# Nanobody design against a Nostocales transcriptional regulator

The target is a transcriptional regulator from Nostocales.

Target sequence, possibly one domain of the protein: MPKKFTRHTPADHSSQCLQYLKRCGGSARLCNISFGLSVVQTLVNRKLVKVSNKGAGFYVELEELIS

Starting nanobody, numbered sequentially along the chain: QVQLQESGGGLVQAGGSLRLSCAASGNISSFYGIGWYRQAPGKERELVASIFLGTATYYADSVKGRFTISRDNAKNTVYLQMNSLKPEDTAVYYCAALSSDIISFPDPREIKFDYWGQGTQVTVSS

Predicted structure:
């Protein structure tokens, strides 16, 4: 049982955010994300999502895995 | 308290280039967005370029293809490279930063930045 490092708020919400994006088919409008910008930034830093400016606003999309 | 300081402004001939820098005092790893605004005398302040979450960029139509925004996290600095300058680009340029965690905007032009610099004058002569 590891007790030395507990990550609860940002790391836990990051996994939930990824699951939400998967349920949305891999892409969602940023304004529809119920997580904070810190969560999205964490996912970008880990290269798990990208954020893009499309004509209708910002979108968060799962990064495609290397095939 | 975060302070933003612009530098790199000045006088340049039309067709020339300048690079503006925006340095933050303190740790900006929590900044989610940085934008450059400009205001010419008698005109409203307008968003020129922004970089959001390190990757999503926005450019006003009047500067697309000529200006490039970039971020160097190691130096706590954001740059605005301005090429092919025109007299119409003459303005005071302001750096602005977003630190709020709350997502309240669908569009880059609607971001409400929390911190503002003092401004740097850019003058483009014909």
């Amino acid at each position: 049982m590891p007790k030395k490092f507990t990550r609860h708020t940002p790391a836990d919400h990051s996994s939930q955010c990824l699951q939400y994006l998967k349920r949305c088919g891999g892409s969602a409008r940023l304004c529809n994300i119920s997580f904070g910008l810190s969560v999205v930034q964490t996912l970008v830093n880990r290269k798990l999502v990208k954020v893009s400016n499309k004509g209708a606003g910002f979108y968060v999309e799962l990064e495609e895995l290397i095939s | 308290q975060v302070q933003l300081q612009e530098s790199g402004g000045g006088l340049v001939q039309a067709g020339g280039s300048l690079r503006l820098s925006c340095a933050a005092s303190g740790n900006i790893s929590s900044f989610y967005g940085i934008g450059w605004y400009r205001q010419a005398p008698g005109k409203e302040r307008e968003l020129v370029a922004s970089i959001f979450l390190g990757t999503a960029t926005y450019y006003a139509d009047s500067v697309k293809g000529r200006f490039t925004i970039s971020r160097d996290n190691a130096k706590n600095t954001v740059y605005l490279q301005m090429n092919s300058l025109k007299p119409e680009d003459t303005a005071v340029y302001y750096c602005a930063a977003l630190s709020s965690d709350i997502i309240s905007f669908p569009d880059p032009r609607e971001i409400k930045f929390d911190y503002w610099g003092q401004g740097t004058q850019v003058t483009v002569s014909s």

All structures and binding outcomes here are computational predictions, and none has been measured in an experiment.

## The CDR2 edge and the CDR3 loop

The first variant changes the binder's threonine 55 to methionine and serine 100 to tyrosine. Thr55, in CDR2, only grazes target Val44 and Val51, while Ser100, in CDR3, grazes target Leu37. The variant ranks higher and becomes the parent sequence. Met55 rests against target Val44, Lys50 and Val51, Tyr100 finds no lasting partner, and a backbone hydrogen bond with target Leu37 passes from binder Asp101 to Ile102. Methionine's longer, nonpolar side chain plausibly suits the valines, though neither substitution is tested alone.

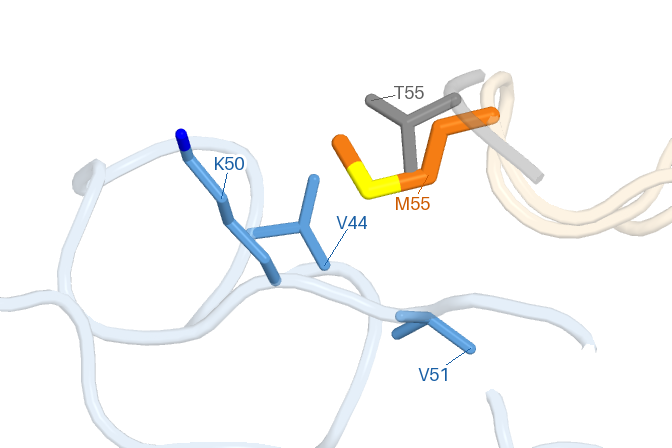
Threonine 55 to methionine beside target Val44, Lys50 and Val51, with the old side chain gray, the new one orange and target residues blue. The close-ups each come from a single predicted structure, whose polar contacts are dashed; only those that persist from model to model count as bonds in the text.

Next come proline 106 to serine and aspartate 107 to threonine, at CDR3 positions that make no consistent target contact in this parent. The pair is predicted to impair binding severely. The nanobody can no longer be placed reliably on the target. Lost contacts at these positions cannot explain that, so a change in loop shape is possible.

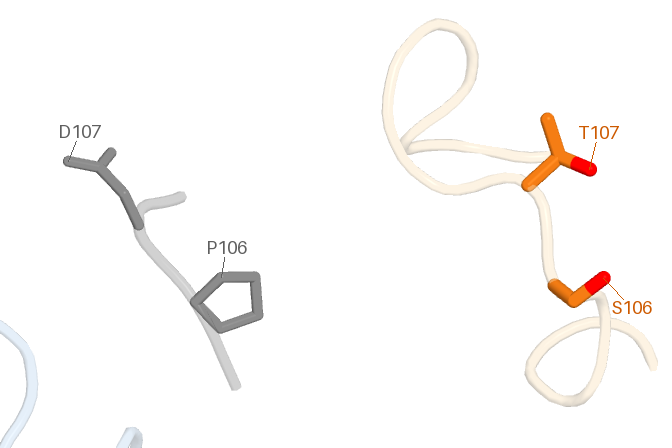
Proline 106 to serine and aspartate 107 to threonine, overlaid on the parent's pose.

Tyrosine 32 to lysine, in CDR1, is paired with phenylalanine 105 to arginine. Binder Tyr32 lies against target Leu37 and Ser38, and Phe105 against target Leu30, Leu37 and Phe58. This variant is expected to be a much weaker binder. Its position on the target is uncertain, probably because charged side chains are poor replacements for aromatic rings on a largely hydrophobic surface.

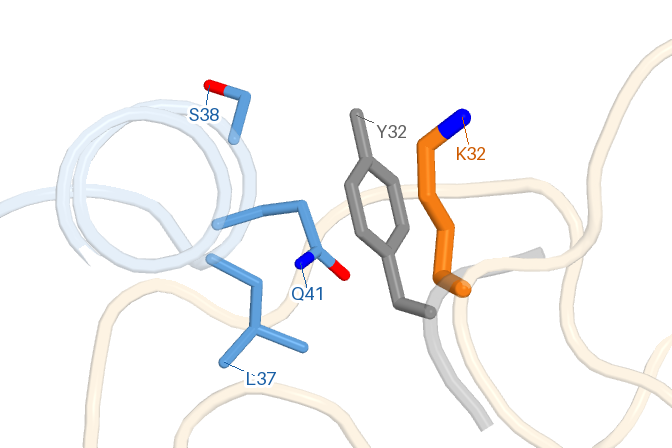
Tyrosine 32 to lysine, overlaid on the parent's pose near target Leu37, Ser38 and Gln41.

In CDR2, methionine 55 to threonine accompanies threonine 57 to tyrosine. Met55 contacts target Val44, Lys50 and Val51, and the backbone of Thr57 hydrogen-bonds to target Asn53. The result ranks far lower. No dependable binding geometry emerges, and the cause could be the shorter reach at 55, the added bulk at 57, or both.

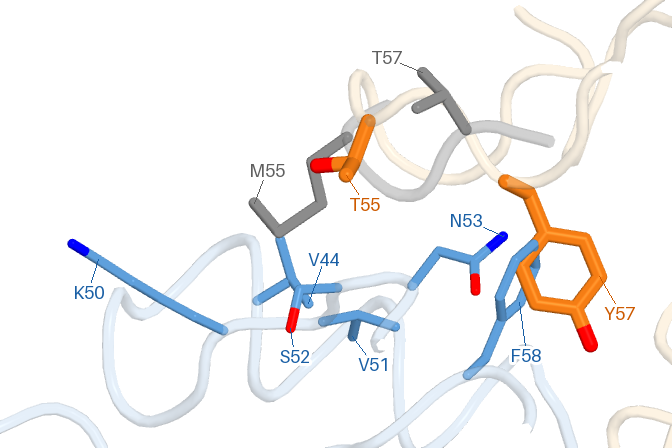
Methionine 55 to threonine and threonine 57 to tyrosine, overlaid on the parent's pose near target Val44, Lys50, Val51 and Asn53.

Threonine 57 to tyrosine then appears with tyrosine 100 to serine. Binder Thr57 has its backbone bond to target Asn53, whereas Tyr100 has no regular contact. Predicted binding is much weaker. Tyr57 only brushes target Asn53, Ser100 brushes target Leu37, and binder Ser104 loses its hydrogen bonding to target Ile33. Tyr57 is common to this variant and the previous one, which suggests that a large ring fits poorly there.

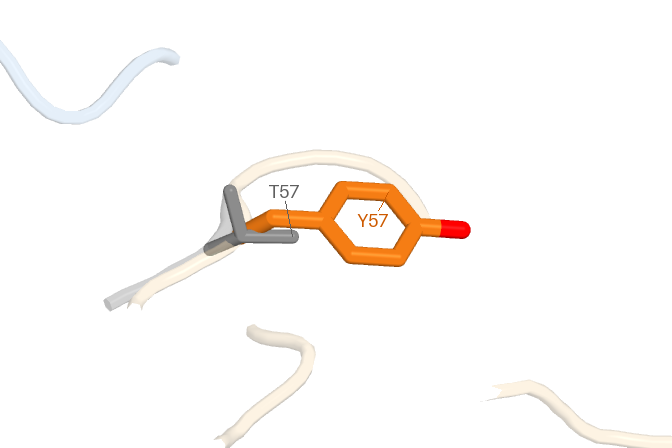
Threonine 57 to tyrosine in the binder's CDR2.

Another variant changes aspartate 101 to glycine and isoleucine 103 to proline. Asp101 sits against target Gly36 and Ser38, hydrogen-bonding to the backbone of target Leu37 and Ser38 and to the Ser38 side chain. Binder Ile103 contacts target Ser34 and Phe35. The design ranks far below the parent sequence, and its placement is unresolved. Glycine has no side chain to accept hydrogen bonds and proline restricts the backbone, so either could unseat the loop.

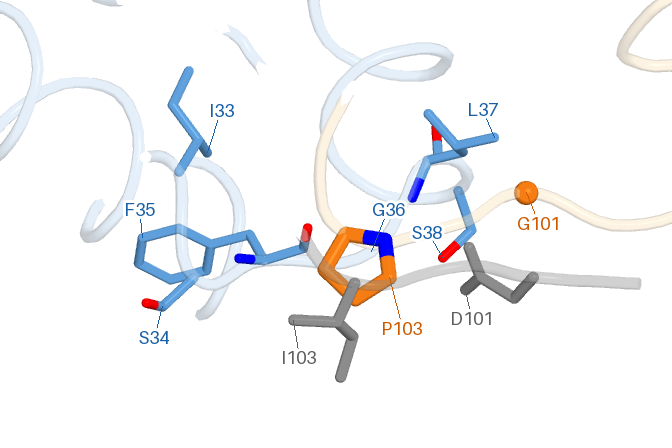
Aspartate 101 to glycine and isoleucine 103 to proline, overlaid on the parent's pose along target Ile33 to Ser38.

Tyrosine 100 to serine is now combined with proline 106 to serine. Neither old residue holds a steady contact with the target. Together they are predicted to improve binding, and the variant becomes the parent sequence, differing from the start by Met55 and Ser106. Ser100 lightly meets target Leu37, while Ser106 lies against target Cys31 and pairs its backbone with that of target Phe58. Binder Phe52 also gains contact with target Leu30, Leu37 and Val51. Pro106 has the same partners as Ser106 in the starting design, so the gain may reflect how the whole loop settles more than serine's own chemistry.

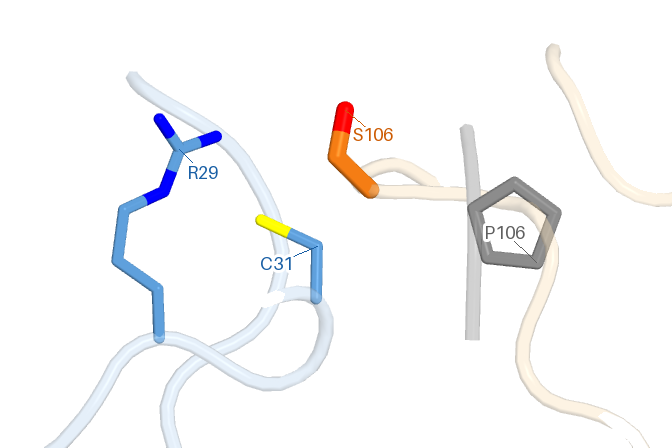
Proline 106 to serine beside target Arg29 and Cys31.

## The hydrophobic patch and its polar border

The binder's phenylalanine 52 to leucine comes with leucine 53 to valine. Phe52 covers target Leu30, Leu37, Val51 and Phe58, and Leu53 meets target Val40, Gln41 and Val51. A much weaker binder is expected, and the prediction settles on no trustworthy complex. Shrinking both neighbors at once may leave too much of this hydrophobic patch unfilled.

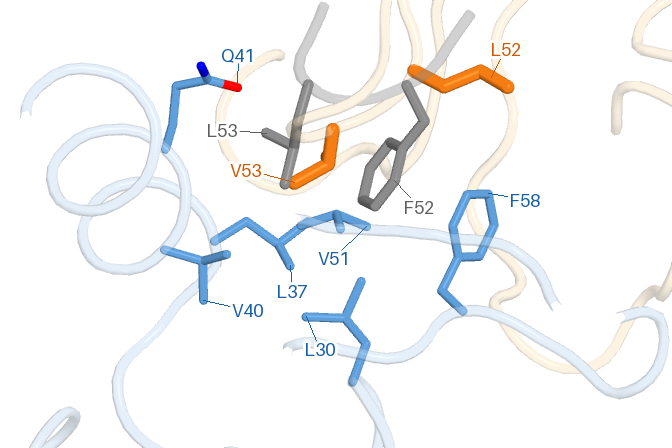
Phenylalanine 52 to leucine and leucine 53 to valine among target Leu30, Leu37, Val40, Gln41, Val51 and Phe58.

In CDR3, aspartate 101 to tyrosine joins aspartate 107 to tyrosine. Asp101 touches target Gly36 and hydrogen-bonds with target Leu37 and Ser38, while Asp107 only skims target Gly57 and Phe58. The variant ranks far lower, with no reliable placement. A small carboxylate suits the exposed backbone NH groups at the start of a helix, where target Leu37 and Ser38 sit, and tyrosine probably cannot reproduce that fit. Tyr107 may also contribute.

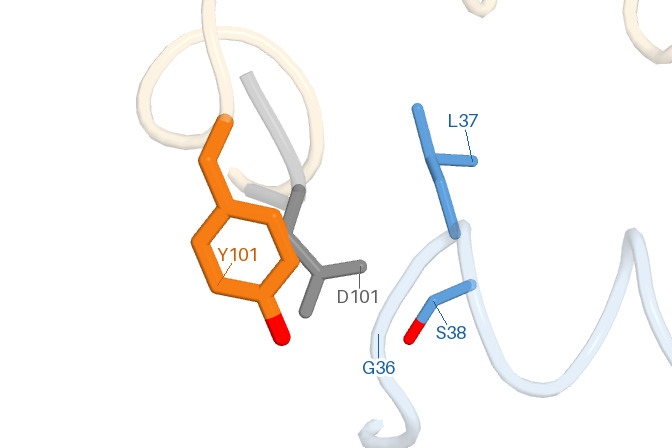
Aspartate 101 to tyrosine beside target Gly36, Leu37 and Ser38.

The next substitutions are phenylalanine 52 to tryptophan and serine 100 to arginine. Phe52 spans target Leu30, Leu37, Val51 and Phe58, and Ser100 just reaches target Leu37. They are predicted to impair binding. The nanobody shifts: Trp52 keeps only target Leu37 and Phe58, Arg100 has no stable partner, and binder Ile103 leaves target Leu30 and Leu37. The larger ring may displace CDR3, although the arginine could share the responsibility.

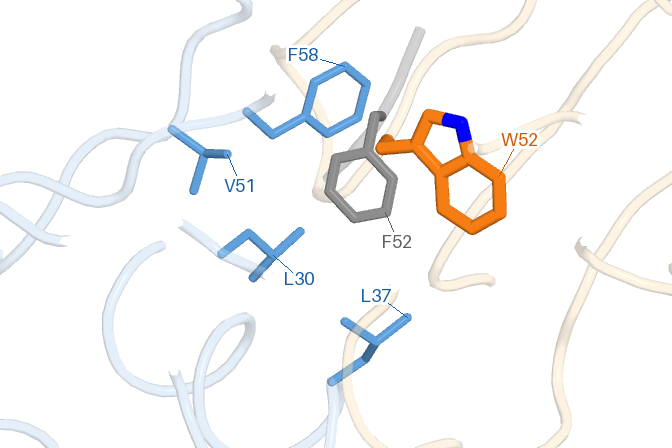
Phenylalanine 52 to tryptophan beside target Leu30, Leu37, Val51 and Phe58.

Phenylalanine 52 to tyrosine is tried with leucine 53 to tyrosine. The old residues share target Val51, with Phe52 also on target Leu30, Leu37 and Phe58, and Leu53 on target Val40 and Gln41. Predicted binding falls sharply, and the complex is too uncertain to show new contacts. Likely reasons are crowding at 53 and the cost of burying hydroxyl groups among nonpolar side chains.

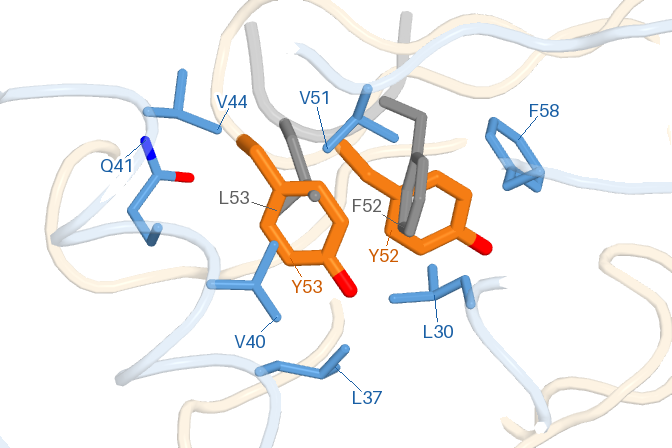
Phenylalanine 52 to tyrosine and leucine 53 to tyrosine near target Leu30, Leu37, Val40, Val51 and Phe58.

Tyrosine 32 to glutamate is coupled with phenylalanine 52 to leucine. Tyr32 lies along target Leu37, Ser38 and Gln41, and Phe52 occupies the hydrophobic patch. This design ranks far below its parent. Glu32 retains only target Leu37 and Leu52 only target Phe58, while binder Leu53 gains target Leu37 and binder Phe105 loses target Leu30. A charged glutamate probably covers the helix poorly, but the smaller residue at 52 confounds the comparison.

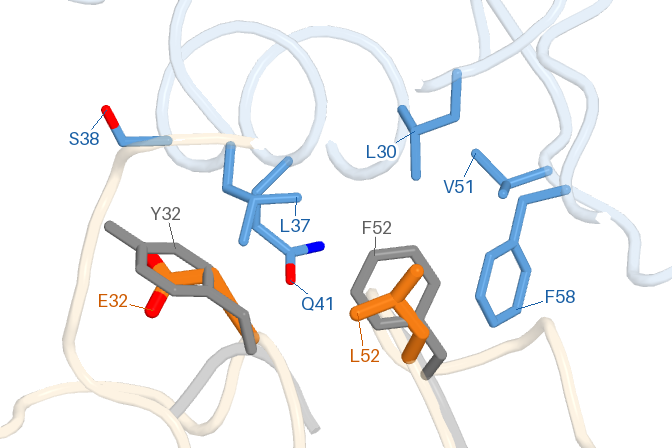
Tyrosine 32 to glutamate and phenylalanine 52 to leucine near target Leu30, Leu37, Ser38, Gln41, Val51 and Phe58.

Within CDR2, phenylalanine 52 to isoleucine accompanies methionine 55 to threonine. Phe52 bridges target Leu30, Leu37, Val51 and Phe58, and Met55 reaches target Val44, Lys50 and Val51. The variant is expected to be a weaker binder. Ile52 contacts only target Phe58, and Thr55 hydrogen-bonds to the backbone of target Val51. Binder Leu53 picks up target Leu30 and Leu37, but these gains apparently do not offset the exchange for shorter, β-branched side chains.

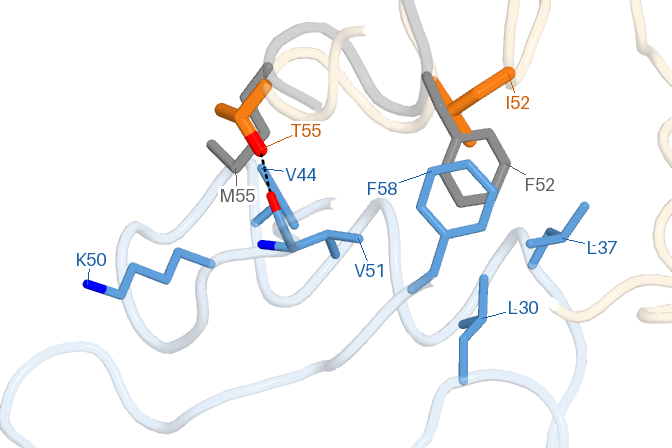
Phenylalanine 52 to isoleucine and methionine 55 to threonine near target Leu30, Leu37, Val44, Lys50, Val51 and Phe58.

Aspartate 101 to leucine is paired with proline 108 to valine. Asp101 supplies hydrogen bonds to target Leu37 and Ser38, and Pro108 leans on target Asn53 and Phe58. The pair is predicted to impair binding greatly, leaving no well-defined complex. Leucine is close to aspartate in size but its side chain cannot hydrogen-bond, which again points to a polar requirement at 101. Losing the proline may also loosen the loop.

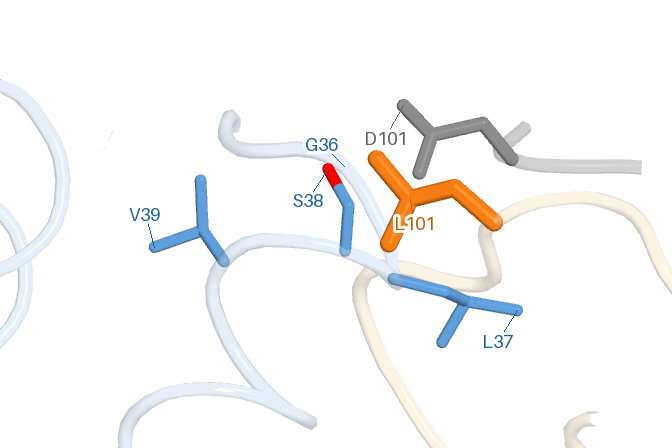
Aspartate 101 to leucine, overlaid on the parent's pose near target Gly36, Leu37, Ser38 and Val39.

## Around target Val51 and Phe58

Methionine 55 to threonine is next combined with aspartate 107 to serine. Met55 rests on target Val44, Lys50 and Val51, and Asp107 skims target Gly57 and Phe58. The variant ranks about level with the parent sequence, which is kept. Thr55 only grazes the target valines, Ser107 keeps the same faint contacts, and binder Thr57 loses its bond to target Asn53. Methionine therefore seems dispensable here, unless the change at 107 compensates for its loss.

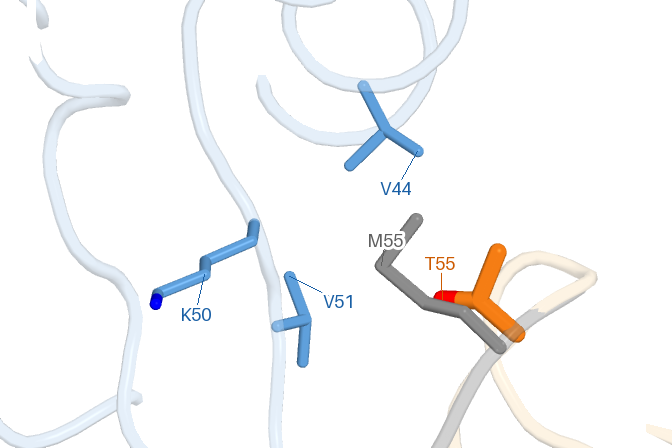
Methionine 55 to threonine beside target Val44, Lys50 and Val51.

Phenylalanine 52 to leucine comes with aspartate 107 to threonine. Phe52 contacts target Leu30, Leu37, Val51 and Phe58, while Asp107 lies at the fringe of target Gly57 and Phe58. This variant is expected to be a stronger binder and becomes the parent sequence. Leu52 touches only target Phe58, but binder Leu53 gains target Leu37 and binder Ile103 gains target Gly36. Thr107 lightly meets target Ala56, Gly57 and Phe58.

These contacts do not clearly explain the gain, and both substitutions also occur in variants that rank far lower. Since Leu52 is tolerated here, its earlier partners, Val53 and Glu32, become the likelier causes of those variants' losses.

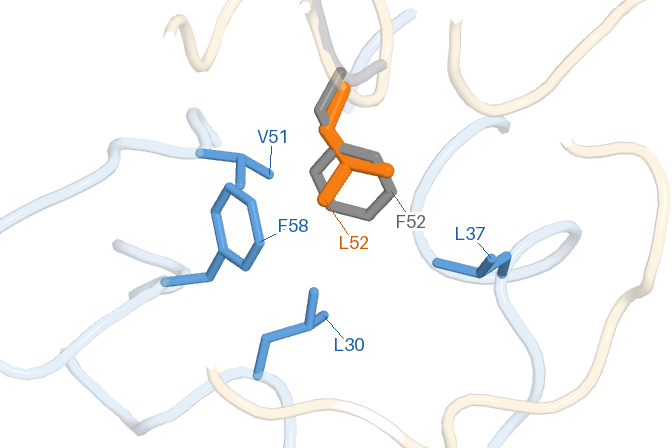
Phenylalanine 52 to leucine beside target Leu30, Leu37, Val51 and Phe58.

Methionine 55 to proline is tested with isoleucine 111 to leucine. Met55 lies across target Val44, Lys50 and Val51, and Ile111, in CDR3, against target Phe58. The design ranks far lower. Leu111 preserves the contact with target Phe58, whereas Pro55 scarcely reaches target Val44 and Val51. Threonine makes similarly faint contact in a variant that ranks level, so proline's constraint on the backbone is a likelier cause than lost packing alone. An effect of Leu111 remains possible.

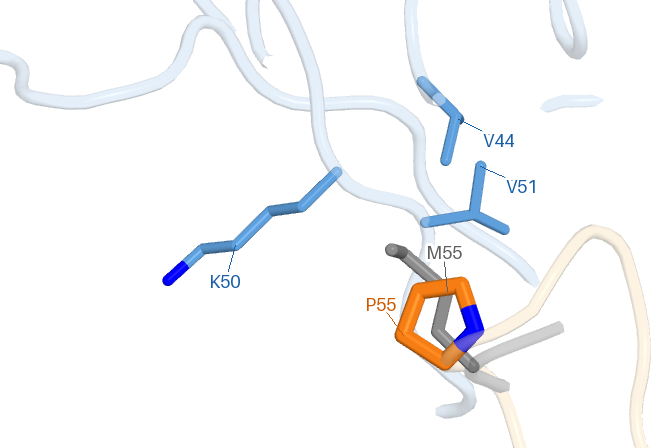
Methionine 55 to proline beside target Val44, Lys50 and Val51.

Further along CDR2, alanine 56 to glycine joins tyrosine 58 to alanine. Binder Ala56 nestles against target Val51, Ser52 and Phe58, and binder Tyr58 just touches target Asn53. A much weaker binder is predicted, with no clear docking position. Glycine removes a well-placed methyl group and adds flexibility, while the tyrosine may support the nanobody's own structure.

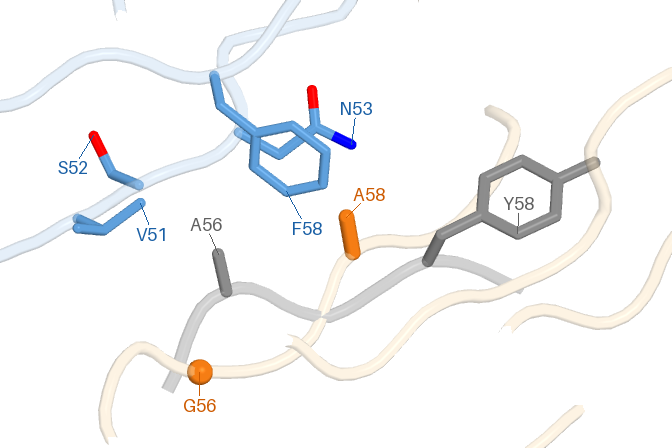
Alanine 56 to glycine and tyrosine 58 to alanine, overlaid on the parent's pose near target Val51, Ser52, Asn53 and Phe58.

Tyrosine 32 to leucine is combined with phenylalanine 105 to threonine. Tyr32 contacts target Leu37, Ser38 and Gln41, and Phe105 contacts target Leu30, Leu37 and Phe58. The substitutions are predicted to impair binding heavily. Leu32 keeps the tyrosine's partners, but Thr105 only brushes target Cys31. Binder Ile103 also loses target Ile33 and Gly36, and binder Pro108 loses target Asn53. The pattern suggests that the ring at 105 both covers the patch and steadies CDR3, though its effect is not isolated.

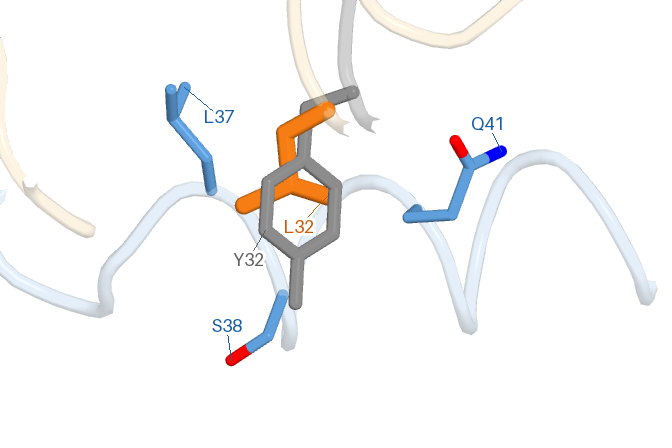
Tyrosine 32 to leucine beside target Leu37, Ser38 and Gln41.

## The whole interface

The best design carries phenylalanine 52 to leucine, threonine 55 to methionine, proline 106 to serine and aspartate 107 to threonine. It ranks far higher than the starting nanobody, and its interface is predicted with confidence.

Final sequence: QVQLQESGGGLVQAGGSLRLSCAASGNISSFYGIGWYRQAPGKERELVASILLGMATYYADSVKGRFTISRDNAKNTVYLQMNSLKPEDTAVYYCAALSSDIISFSTPREIKFDYWGQGTQVTVSS

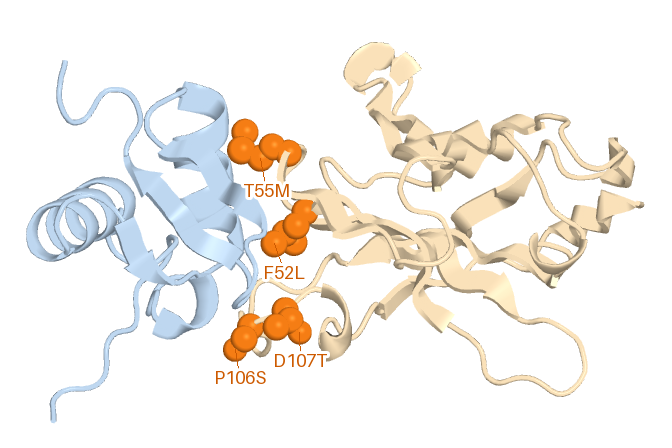
The final complex, with the target pale blue, the binder pale orange and side chains that differ from the start as orange spheres.

The predictions favor a binder that covers target Leu30, Leu37, Val51 and Phe58 with nonpolar side chains. Binder Leu53, Ile103 and Phe105 supply much of that cover, while Leu52, Ala56, Pro108 and Ile111 gather around target Phe58. Beside this patch they favor aspartate at binder position 101, hydrogen-bonded to the start of the target helix, and tyrosine at 32, lying along it.

At the edges, the favored design has methionine at 55 reaching target Val44 and Val51, although threonine can be tolerated. Small residues at binder positions 57 and 106 make backbone hydrogen bonds to target Asn53 and Phe58, respectively. Binder position 52 accepts phenylalanine or leucine depending on the accompanying substitutions, and positions 100 and 107 make little direct contact.

Because every variant changes a pair of residues, advice on single positions is an inference. With that limit, the predictions argue against replacing the binder's Asp101, putting a charge at 32, or making 105 small or charged. They also disfavor valine or tyrosine at 53, tryptophan at 52, tyrosine at 57, proline at 55 or 103, and glycine at 56.